Tuning an antibody Fv against a Burkholderiales PIN domain protein

An asparagine in a target loop sits where the two antibody domains meet, touched by both VH and VL. The target is a PIN domain-containing protein from Burkholderiales. All structures and binding outcomes here come from computation rather than measurement.

Target: MAKTVLVDTCYWIGLFDERDPLHNSALKLEPQLRPHTLLLPWPTLYEFVNTRFTKNKKGAALEHFRKYVEGGKAQLVCDLPYRNNSLQIVFDNRRGHYSLTDVILRSLMEDVNVPINALVTSNDNDFHDVRAKRNIELLVI

Starting Fv: VH: EVQLQQSGAEVVRSGASVKLSCTASGFTFIGLYIHWVKQRPEKGLEWIGWIFSGGSTSYVPKFQGKATMTADTSSNTAYLQLSSLTSEDTAVYYCNAFGFSTTDLVSYWGQGTLVTVSA VL: DIVMTQSQKFMSTSVGDRVSITCKASQNVRHFLAWYQQKPGQSPKLMIYSATVRTTGVPDRFTGSGSGTDFTLTISNMQSEDLADYFCQQVYSFPITFGAGTKLELK

Modelled complex:
Amino acid sequence: MAKTVLVDTCYWIGLFDERDPLHNSALKLEPQLRPHTLLLPWPTLYEFVNTRFTKNKKGAALEHFRKYVEGGKAQLVCDLPYRNNSLQIVFDNRRGHYSLTDVILRSLMEDVNVPINALVTSNDNDFHDVRAKRNIELLVI
Amino acid sequence: EVQLQQSGAEVVRSGASVKLSCTASGFTFIGLYIHWVKQRPEKGLEWIGWIFSGGSTSYVPKFQGKATMTADTSSNTAYLQLSSLTSEDTAVYYCNAFGFSTTDLVSYWGQGTLVTVSA
Amino acid sequence: DIVMTQSQKFMSTSVGDRVSITCKASQNVRHFLAWYQQKPGQSPKLMIYSATVRTTGVPDRFTGSGSGTDFTLTISNMQSEDLADYFCQQVYSFPITFGAGTKLELK
């Protein structure tokens, strides 16, 4: 049964950078993700496809990632509905617990109009509360 | 032109079943949730549930057993079957394709299908 | 279930008026609140998402505000085409629930 999977930046870095400590874990996880729709929010895309990635991995890695996106395996997800509220949350929270990206990802997981079935992350500290509340499966990388 | 076209009005006997359709043109259901919503004039809008394009479903408990949602991605069509019809099932039924595209929020509504249950 | 209450079922208004439609949730829904417009014989149209965010094509005169339990849809400089039924929807807690609606009528 195809599921919707929210995929954190660490999975993409791990999968596409052989030197990343998570490379082997990402390769092991990749087959489990094949039948599913992978959600790639714009904030995550910005973090992954950064200057270091483009300078160090452009050729084959960039072409492989392009196929993920253009082939529909990684679905780019607009975050516009959440930007204003998320920025306000960051401004109002003087303790600064979550980044803007974290708040946007949390908003996607909390919105019951678009239920997310699973989260791929190497660090659940920022998400375990919302994940438990929404019964979202953790796929540890 | 983007459109969700729903099947025509139905007049059906109490106790029977009916199957409604919702067909997308100008876009695909793939990667979207198809929500079904019941509307009665004095009762407002009631959410029935959703079906994801891969076939997974979620139903409000009161509609479990009453409603069955299916989808056929090859024809870009979602279906709502209502069984054991009673007068409480007389309503307009809407489908709503919802999700987030690369650039925007997607929310397309069908025109609604009136179901009338006769004694 | 979270009950969404729109205390006014009808509101009389005139072209050019500023109109405020309220919606109260029985529990905290944070900003996970949408506003819909529905004209007679038509399907609902999503106007506001995430309490304050206008969807594409919605005029600037529509403004959503509020968070938590108290929400407002404000129409500044009301136009004749804005005469419709307006209802809120929470998308924070399963199941999704709607307000009963507030119908704008010409005074």
């Amino acid at each position: 049964m195809a599921k919707t999977v929210l995929v954190d930046t660490c999975y993409w870095i791990g999968l596409f950078d052989e030197r990343d400590p998570l490379h082997n874990s990402a390769l092991k996880l990749e087959p489990q993700l094949r039948p599913h729709t992978l959600l790639l929010p714009w904030p995550t895309l910005y973090e992954f496809v950064n200057t270091r990635f483009t300078k160090n991995k452009k050729g084959a890695a960039l072409e492989h990632f392009r196929k993920y996106v253009e082939g529909g395996k990684a679905q780019l997800v607009c975050d516009l509905p959440y930007r204003n509220n998320s920025l306000q949350i960051v401004f109002d929270n003087r303790r600064g617990h979550y980044s803007l990206t974290d708040v946007i990802l949390r908003s996607l997981m909390e919105d019951v109009n678009v239920p997310i079935n699973a989260l791929v992350t190497s660090n659940d500290n920022d998400f375990h509360d919302v994940r438990a509340k929404r019964n979202i499966e953790l796929l540890v990388i | 032109e983007v459109q969700l076209q729903q099947s025509g009005a139905e007049v059906v006997r109490s106790g029977a079943s009916v199957k409604l359709s919702c067909t997308a043109s100008g876009f695909t259901f793939i990667g979207l949730y198809i929500h079904w919503v019941k509307q009665r004039p004095e009762k407002g809008l009631e959410w029935i549930g959703w079906i994801f394009s891969g076939g997974s479903t979620s139903y409000v408990p009161k509609f479990q057993g009453k409603a069955t949602m299916t989808a056929d991605t090859s024809s870009n069509t979602a279906y709502l079957q209502l069984s054991s019809l009673t007068s409480e099932d007389t309503a307009v039924y809407y489908c709503n394709a919802f999700g987030f595209s690369t650039t925007d929020l997607v929310s397309y509504w069908g025109q609604g299908t009136l179901v009338t249950v006769s004694a | 279930d979270i009950v969404m209450t729109q205390s006014q079922k009808f509101m009389s208004t005139s072209v050019g008026d500023r109109v405020s439609i309220t919606c109260k949730a029985s529990q905290n829904v944070r900003h996970f609140l949408a506003w819909y417009q529905q004209k007679p014989g038509q399907s609902p149209k999503l106007m506001i998402y995430s309490a304050t965010v206008r969807t594409t094509g919605v005029p600037d005169r529509f403004t959503g505000s509020g968070s938590g339990t108290d929400f407002t849809l404000t129409i500044s400089n009301m136009q004749s085409e804005d005469l419709a039924d307006y209802f809120c929807q929470q998308v924070y807690s399963f199941p999704i629930t709607f307000g009963a609606g507030t119908k704008l009528e010409l005074k």

Numbering runs sequentially along each chain. Binder residues carry a VH or VL label; unlabelled ones, like that asparagine, N113, are the target's. Each variant is built on and compared with the incumbent, the best design so far.

1. VH F98W and VL F32L/Y49A. VH F98 rests on N113 and V114, and VL F32 on S107, E110 and D111. VL Y49 touches P81 and hydrogen-bonds to D111 and N113. With these swaps applied, predicted binding is reduced. VH W98 hydrogen-bonds to N113 but leaves V114, VL L32 loses S107, and VL A49 makes no lasting contact. Removing the tyrosine is a plausible cause, though not an isolated one.

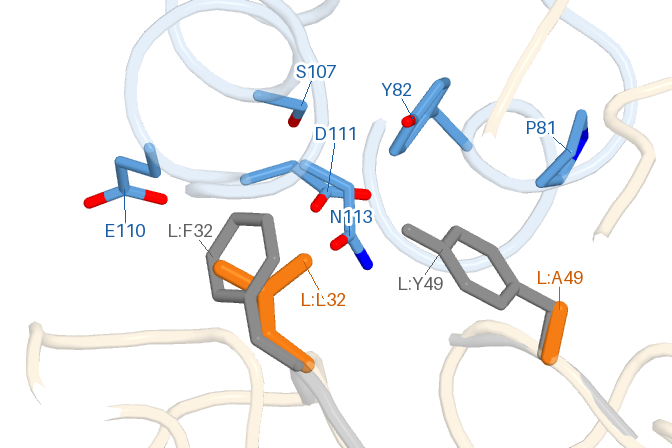
VL F32L/Y49A near P81, D111 and N113, with old side chains gray, new ones orange and target residues blue. Only one of the repeated predictions is pictured each time, with dashes for its possible hydrogen bonds; the description keeps to bonds found in a majority of the models.

2. VL T52S trims a threonine that only grazes N85. With it introduced, computed affinity holds steady. The serine is just as peripheral, so the methyl group probably contributes little.

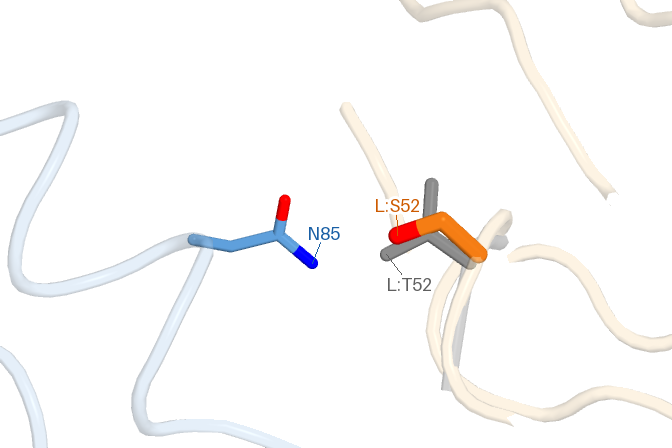
VL T52S beside N85.

3. VH F98H/D104N and VL Y49E. VH F98 lies against N113 and V114, VH D104 brushes C78, and VL Y49 engages P81, D111 and N113. This variant falls far short of the incumbent in predicted binding. No reliable pose emerges, leaving no contacts to read. A glutamate near D111 could be repelled, but the other swaps may share the blame.

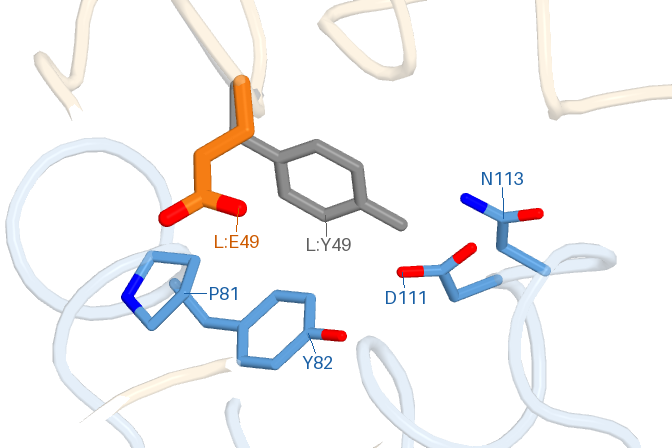
VL Y49E with P81, Y82, D111 and N113.

4. VH S56K/T102I and VL Y49F. VH S56 hardly reaches M1, VH T102 touches W42 and L76, and VL Y49 hydrogen-bonds to D111 and N113. Edited this way, the binder is expected to bind far less strongly. Its placement is again uncertain. Phenylalanine lacks the bonding hydroxyl, but the alanine variant kept a pose without it, so the VH swaps may matter too.

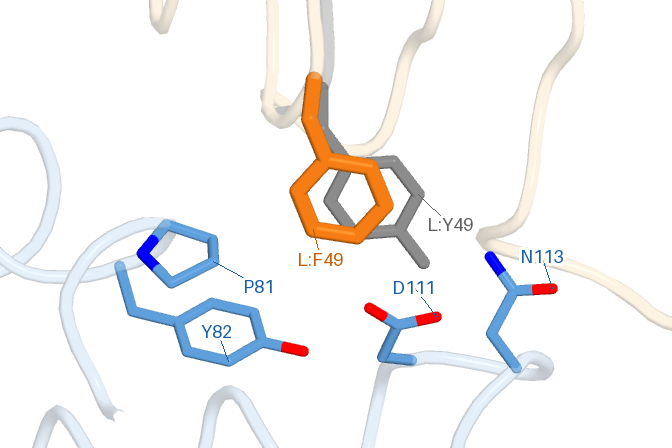
VL Y49F with P81, Y82, D111 and N113.

5. VL V53Y replaces a CDR-L2 valine that sits on P81. With it applied, modelled binding is enhanced, and this becomes the incumbent. The tyrosine keeps P81 and also reaches L80, probably covering more of this helix's nonpolar surface.

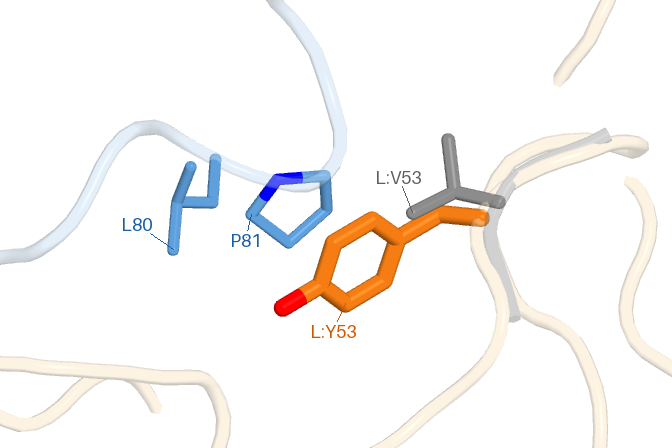
VL V53Y against L80 and P81.

6. VH T102S alters a CDR-H3 residue that touches W42 and L76, bonding to both through its backbone and to the L76 backbone through its hydroxyl. With serine introduced, predicted affinity is unchanged. The backbone bonds survive, while the hydroxyl bond and W42 packing go, suggesting that the main chain does much of the work.

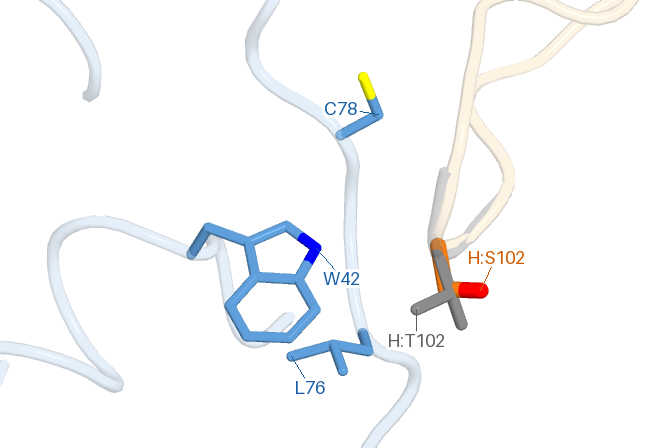
VH T102S near W42, L76 and C78.

7. VH F52N/F100D and VL T52S. VH F52 touches T4 and T37, VH F100 nestles among V77, P81, Y82, L108 and V114, and VL T52 skims N85. The result is predicted to underperform the incumbent badly. It has no dependable pose. Since VL T52S was neutral alone, suspicion falls on VH, especially on putting a charge into a hydrophobic pocket.

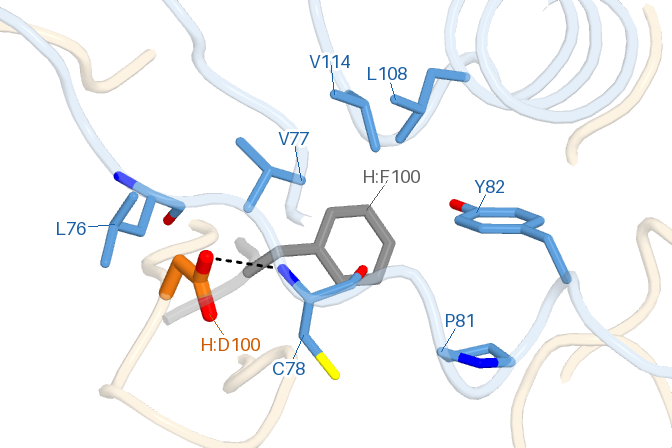
VH F100D among V77, P81, Y82, L108 and V114.

8. VH F98W/T102Q and VL S50T. VH F98 contacts N113 and V114, VH T102 contacts W42 and L76, and VL S50 hydrogen-bonds to P81 and N85. With these swaps, the binder should bind about as strongly, by prediction. VH W98 keeps both partners, and VH Q102 keeps the backbone bond to W42. VL T50 adds packing on P81 and Y82, while VH H35 lets go of N113, so gains and losses may cancel. Tolerance of VH F98W here points to the VL swaps in variant 1.

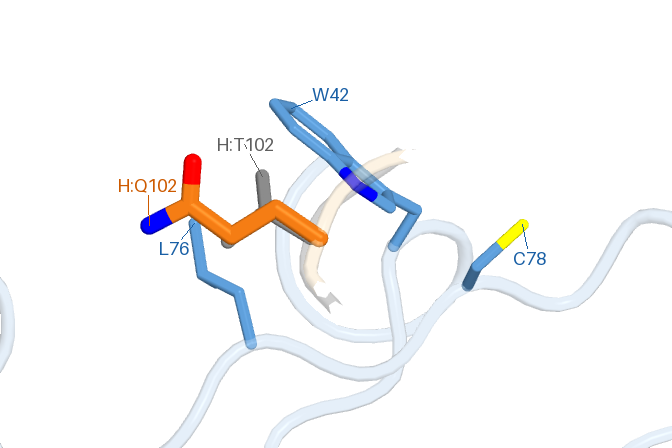
VH T102Q near W42, L76 and C78.

9. VL Y92W enlarges a CDR-L3 residue that lies on and hydrogen-bonds to K133, with a backbone bond to R134. With it applied, computed binding is maintained. Tryptophan keeps the K133 packing and R134 bond and adds E110 contact, perhaps offsetting the lost K133 bond and the lost salt bridge from VL R30 to E110.

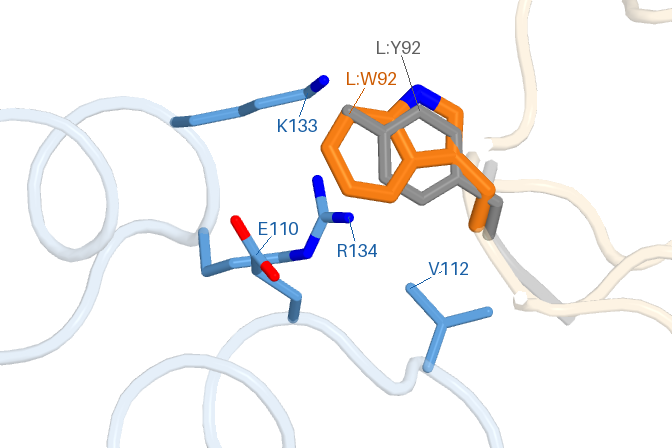
VL Y92W near E110, K133 and R134.

10. VH F52H and VL H31S/Y92D. VH F52 rests on T4 and T37, VL H31 on N85, and VL Y92 engages K133 and R134. With these introduced, modelled affinity stays level. VH H52 hydrogen-bonds to T4, VL S31 still touches N85, and VL D92 retains only the backbone bond to R134. VL R30 ends up near the like charges of K133 and R134. None of the three original rings appears essential.

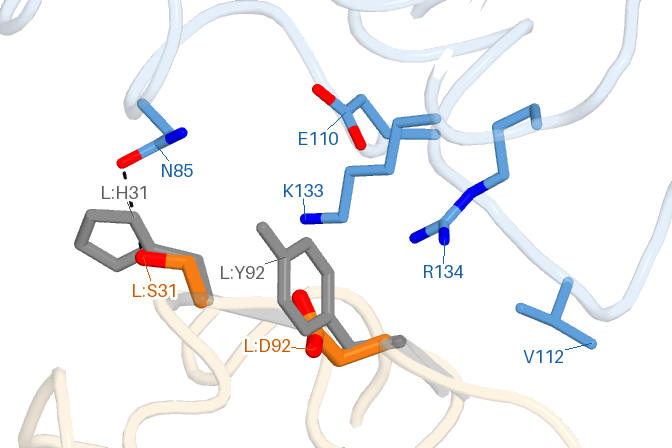
VL H31S/Y92D near N85, E110, K133 and R134.

11. VH G99R puts a long, charged side chain where glycine scarcely meets V114. This variant matches the incumbent in predicted binding. The arginine finds no stable partner on the target. VH Y33 loses its hydrogen bonds to T4 and P115 while picking up N113 contact, which suggests that those bonds are dispensable.

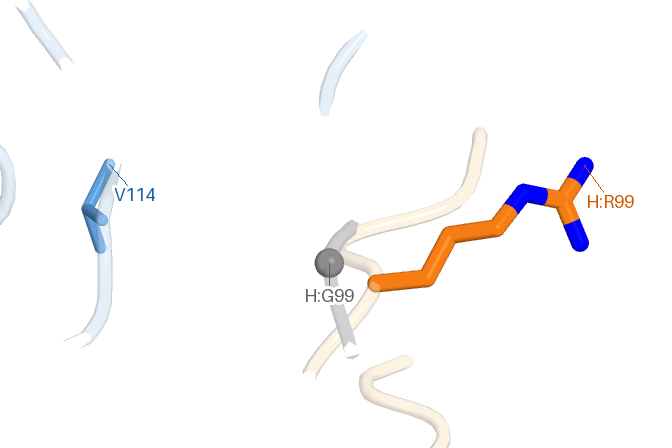
VH G99R beside V114.

12. VH F52N/F100P and VL T52N. VH F52 touches T4 and T37, VH F100 fills the pocket between P81 and V114, and VL T52 grazes N85. So edited, the binder is expected to bind just as strongly. VH N52 loses contact, VH P100 sits on V77, C78 and V114, and VL N52 hydrogen-bonds to N85. Proline is at least largely nonpolar, and the new bond may compensate for its smaller reach. With VH F52N tolerated here, the aspartate is the likeliest culprit in variant 7.

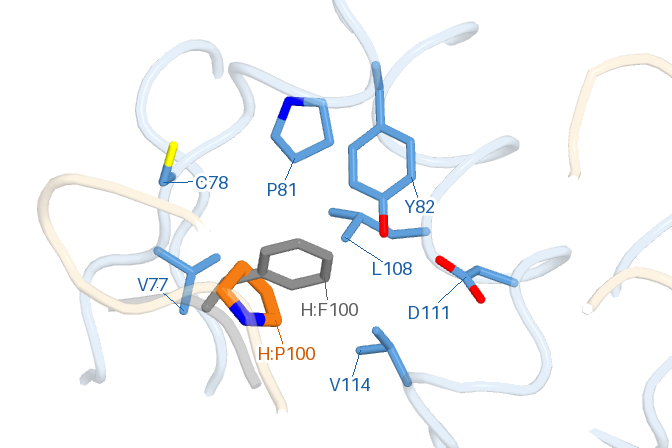
VH F100P near V77, C78 and V114.

13. VL V91E changes a valine that touches N113 and shares a backbone hydrogen bond with V112. With it applied, predicted binding is weakened. The backbone bond persists, but N113 packing disappears and the carboxylate lands near D111. Charge repulsion is the likely cost.

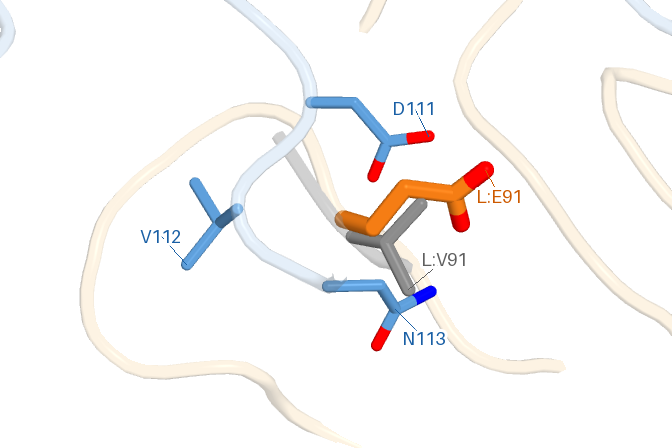
VL V91E with D111, V112 and N113.

14. VH F98L and VL Y49L/Y92E. VH F98 contacts N113 and V114, VL Y49 bonds to D111 and N113, and VL Y92 engages K133 and R134. With these introduced, computed affinity falls. VH L98 keeps only N113, VL L49 touches only P81, and VL E92 forms a salt bridge with K133. That bridge may not repay the lost VL Y49 bonds, though no swap is isolated.

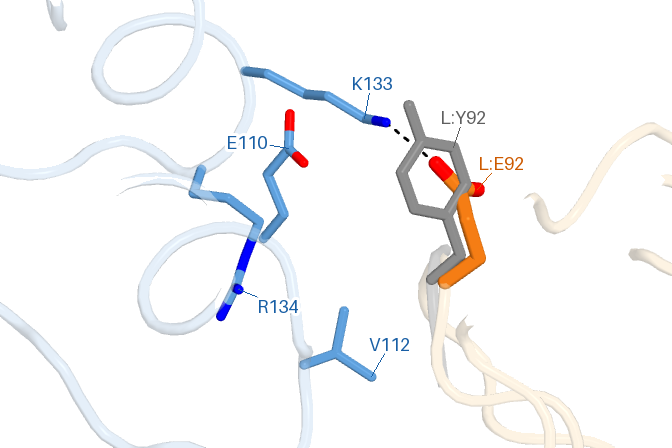
VL Y92E near E110, K133 and R134.

15. VH F98I/T102N and VL Y92F. VH F98 sits on N113 and V114, VH T102 on W42 and L76, and VL Y92 on K133. This variant outperforms the incumbent in predicted binding and replaces it. VH I98 touches N113, VH N102 keeps the backbone bond to W42 and packing on L76, and VL F92 lies on K133 and bonds to it through its backbone. VH H35 now bonds to the N113 side chain. The contacts don't clearly explain the gain, and no single swap can claim it.

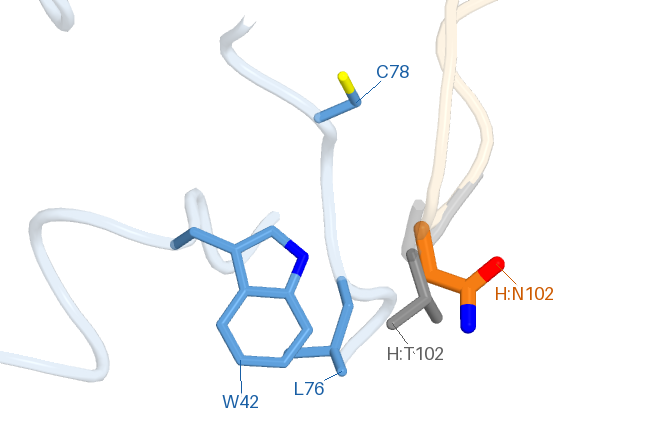
VH T102N near W42, L76 and C78.

The best design overall carries VH F98I/T102N and VL V53Y/Y92F. It is predicted to bind far better than the starting Fv, with a confidently modelled interface.

Final Fv: VH: EVQLQQSGAEVVRSGASVKLSCTASGFTFIGLYIHWVKQRPEKGLEWIGWIFSGGSTSYVPKFQGKATMTADTSSNTAYLQLSSLTSEDTAVYYCNAIGFSNTDLVSYWGQGTLVTVSA VL: DIVMTQSQKFMSTSVGDRVSITCKASQNVRHFLAWYQQKPGQSPKLMIYSATYRTTGVPDRFTGSGSGTDFTLTISNMQSEDLADYFCQQVFSFPITFGAGTKLELK

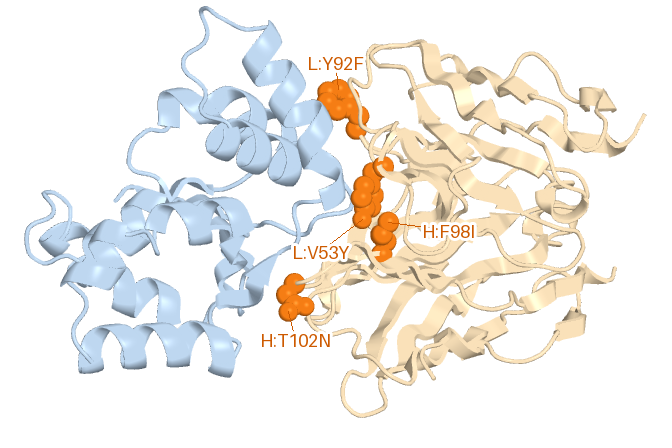
The final complex, with the target pale blue, the binder pale orange and side chains that differ from the start as orange spheres.

So what does this target want? The predictions favor surrounding the D111 to P115 loop with both hydrogen bonds and nonpolar packing. Keep tyrosine at VL 49, bonding to D111 and N113: every variant replacing it fares worse, though always alongside other swaps. VH H35 and a hydrophobic residue at VH 98 also meet N113, while VL V91 holds the V112 backbone.

On the neighbouring helix, the predictions favor tyrosine at VL 53 over L80 and P81, the only gain traced to a single swap, and a nonpolar residue at VH 100. VH 101 and 102 bond to C78 and W42 through their backbones, and VH 102 accepts several neutral polar side chains. VL 92 is permissive, with phenylalanine against K133 in the best design, and VH 52, VH 99 and VL 52 also tolerate change. Avoid acidic side chains near D111, at VL 91 and probably VL 49, and avoid burying one at VH 100.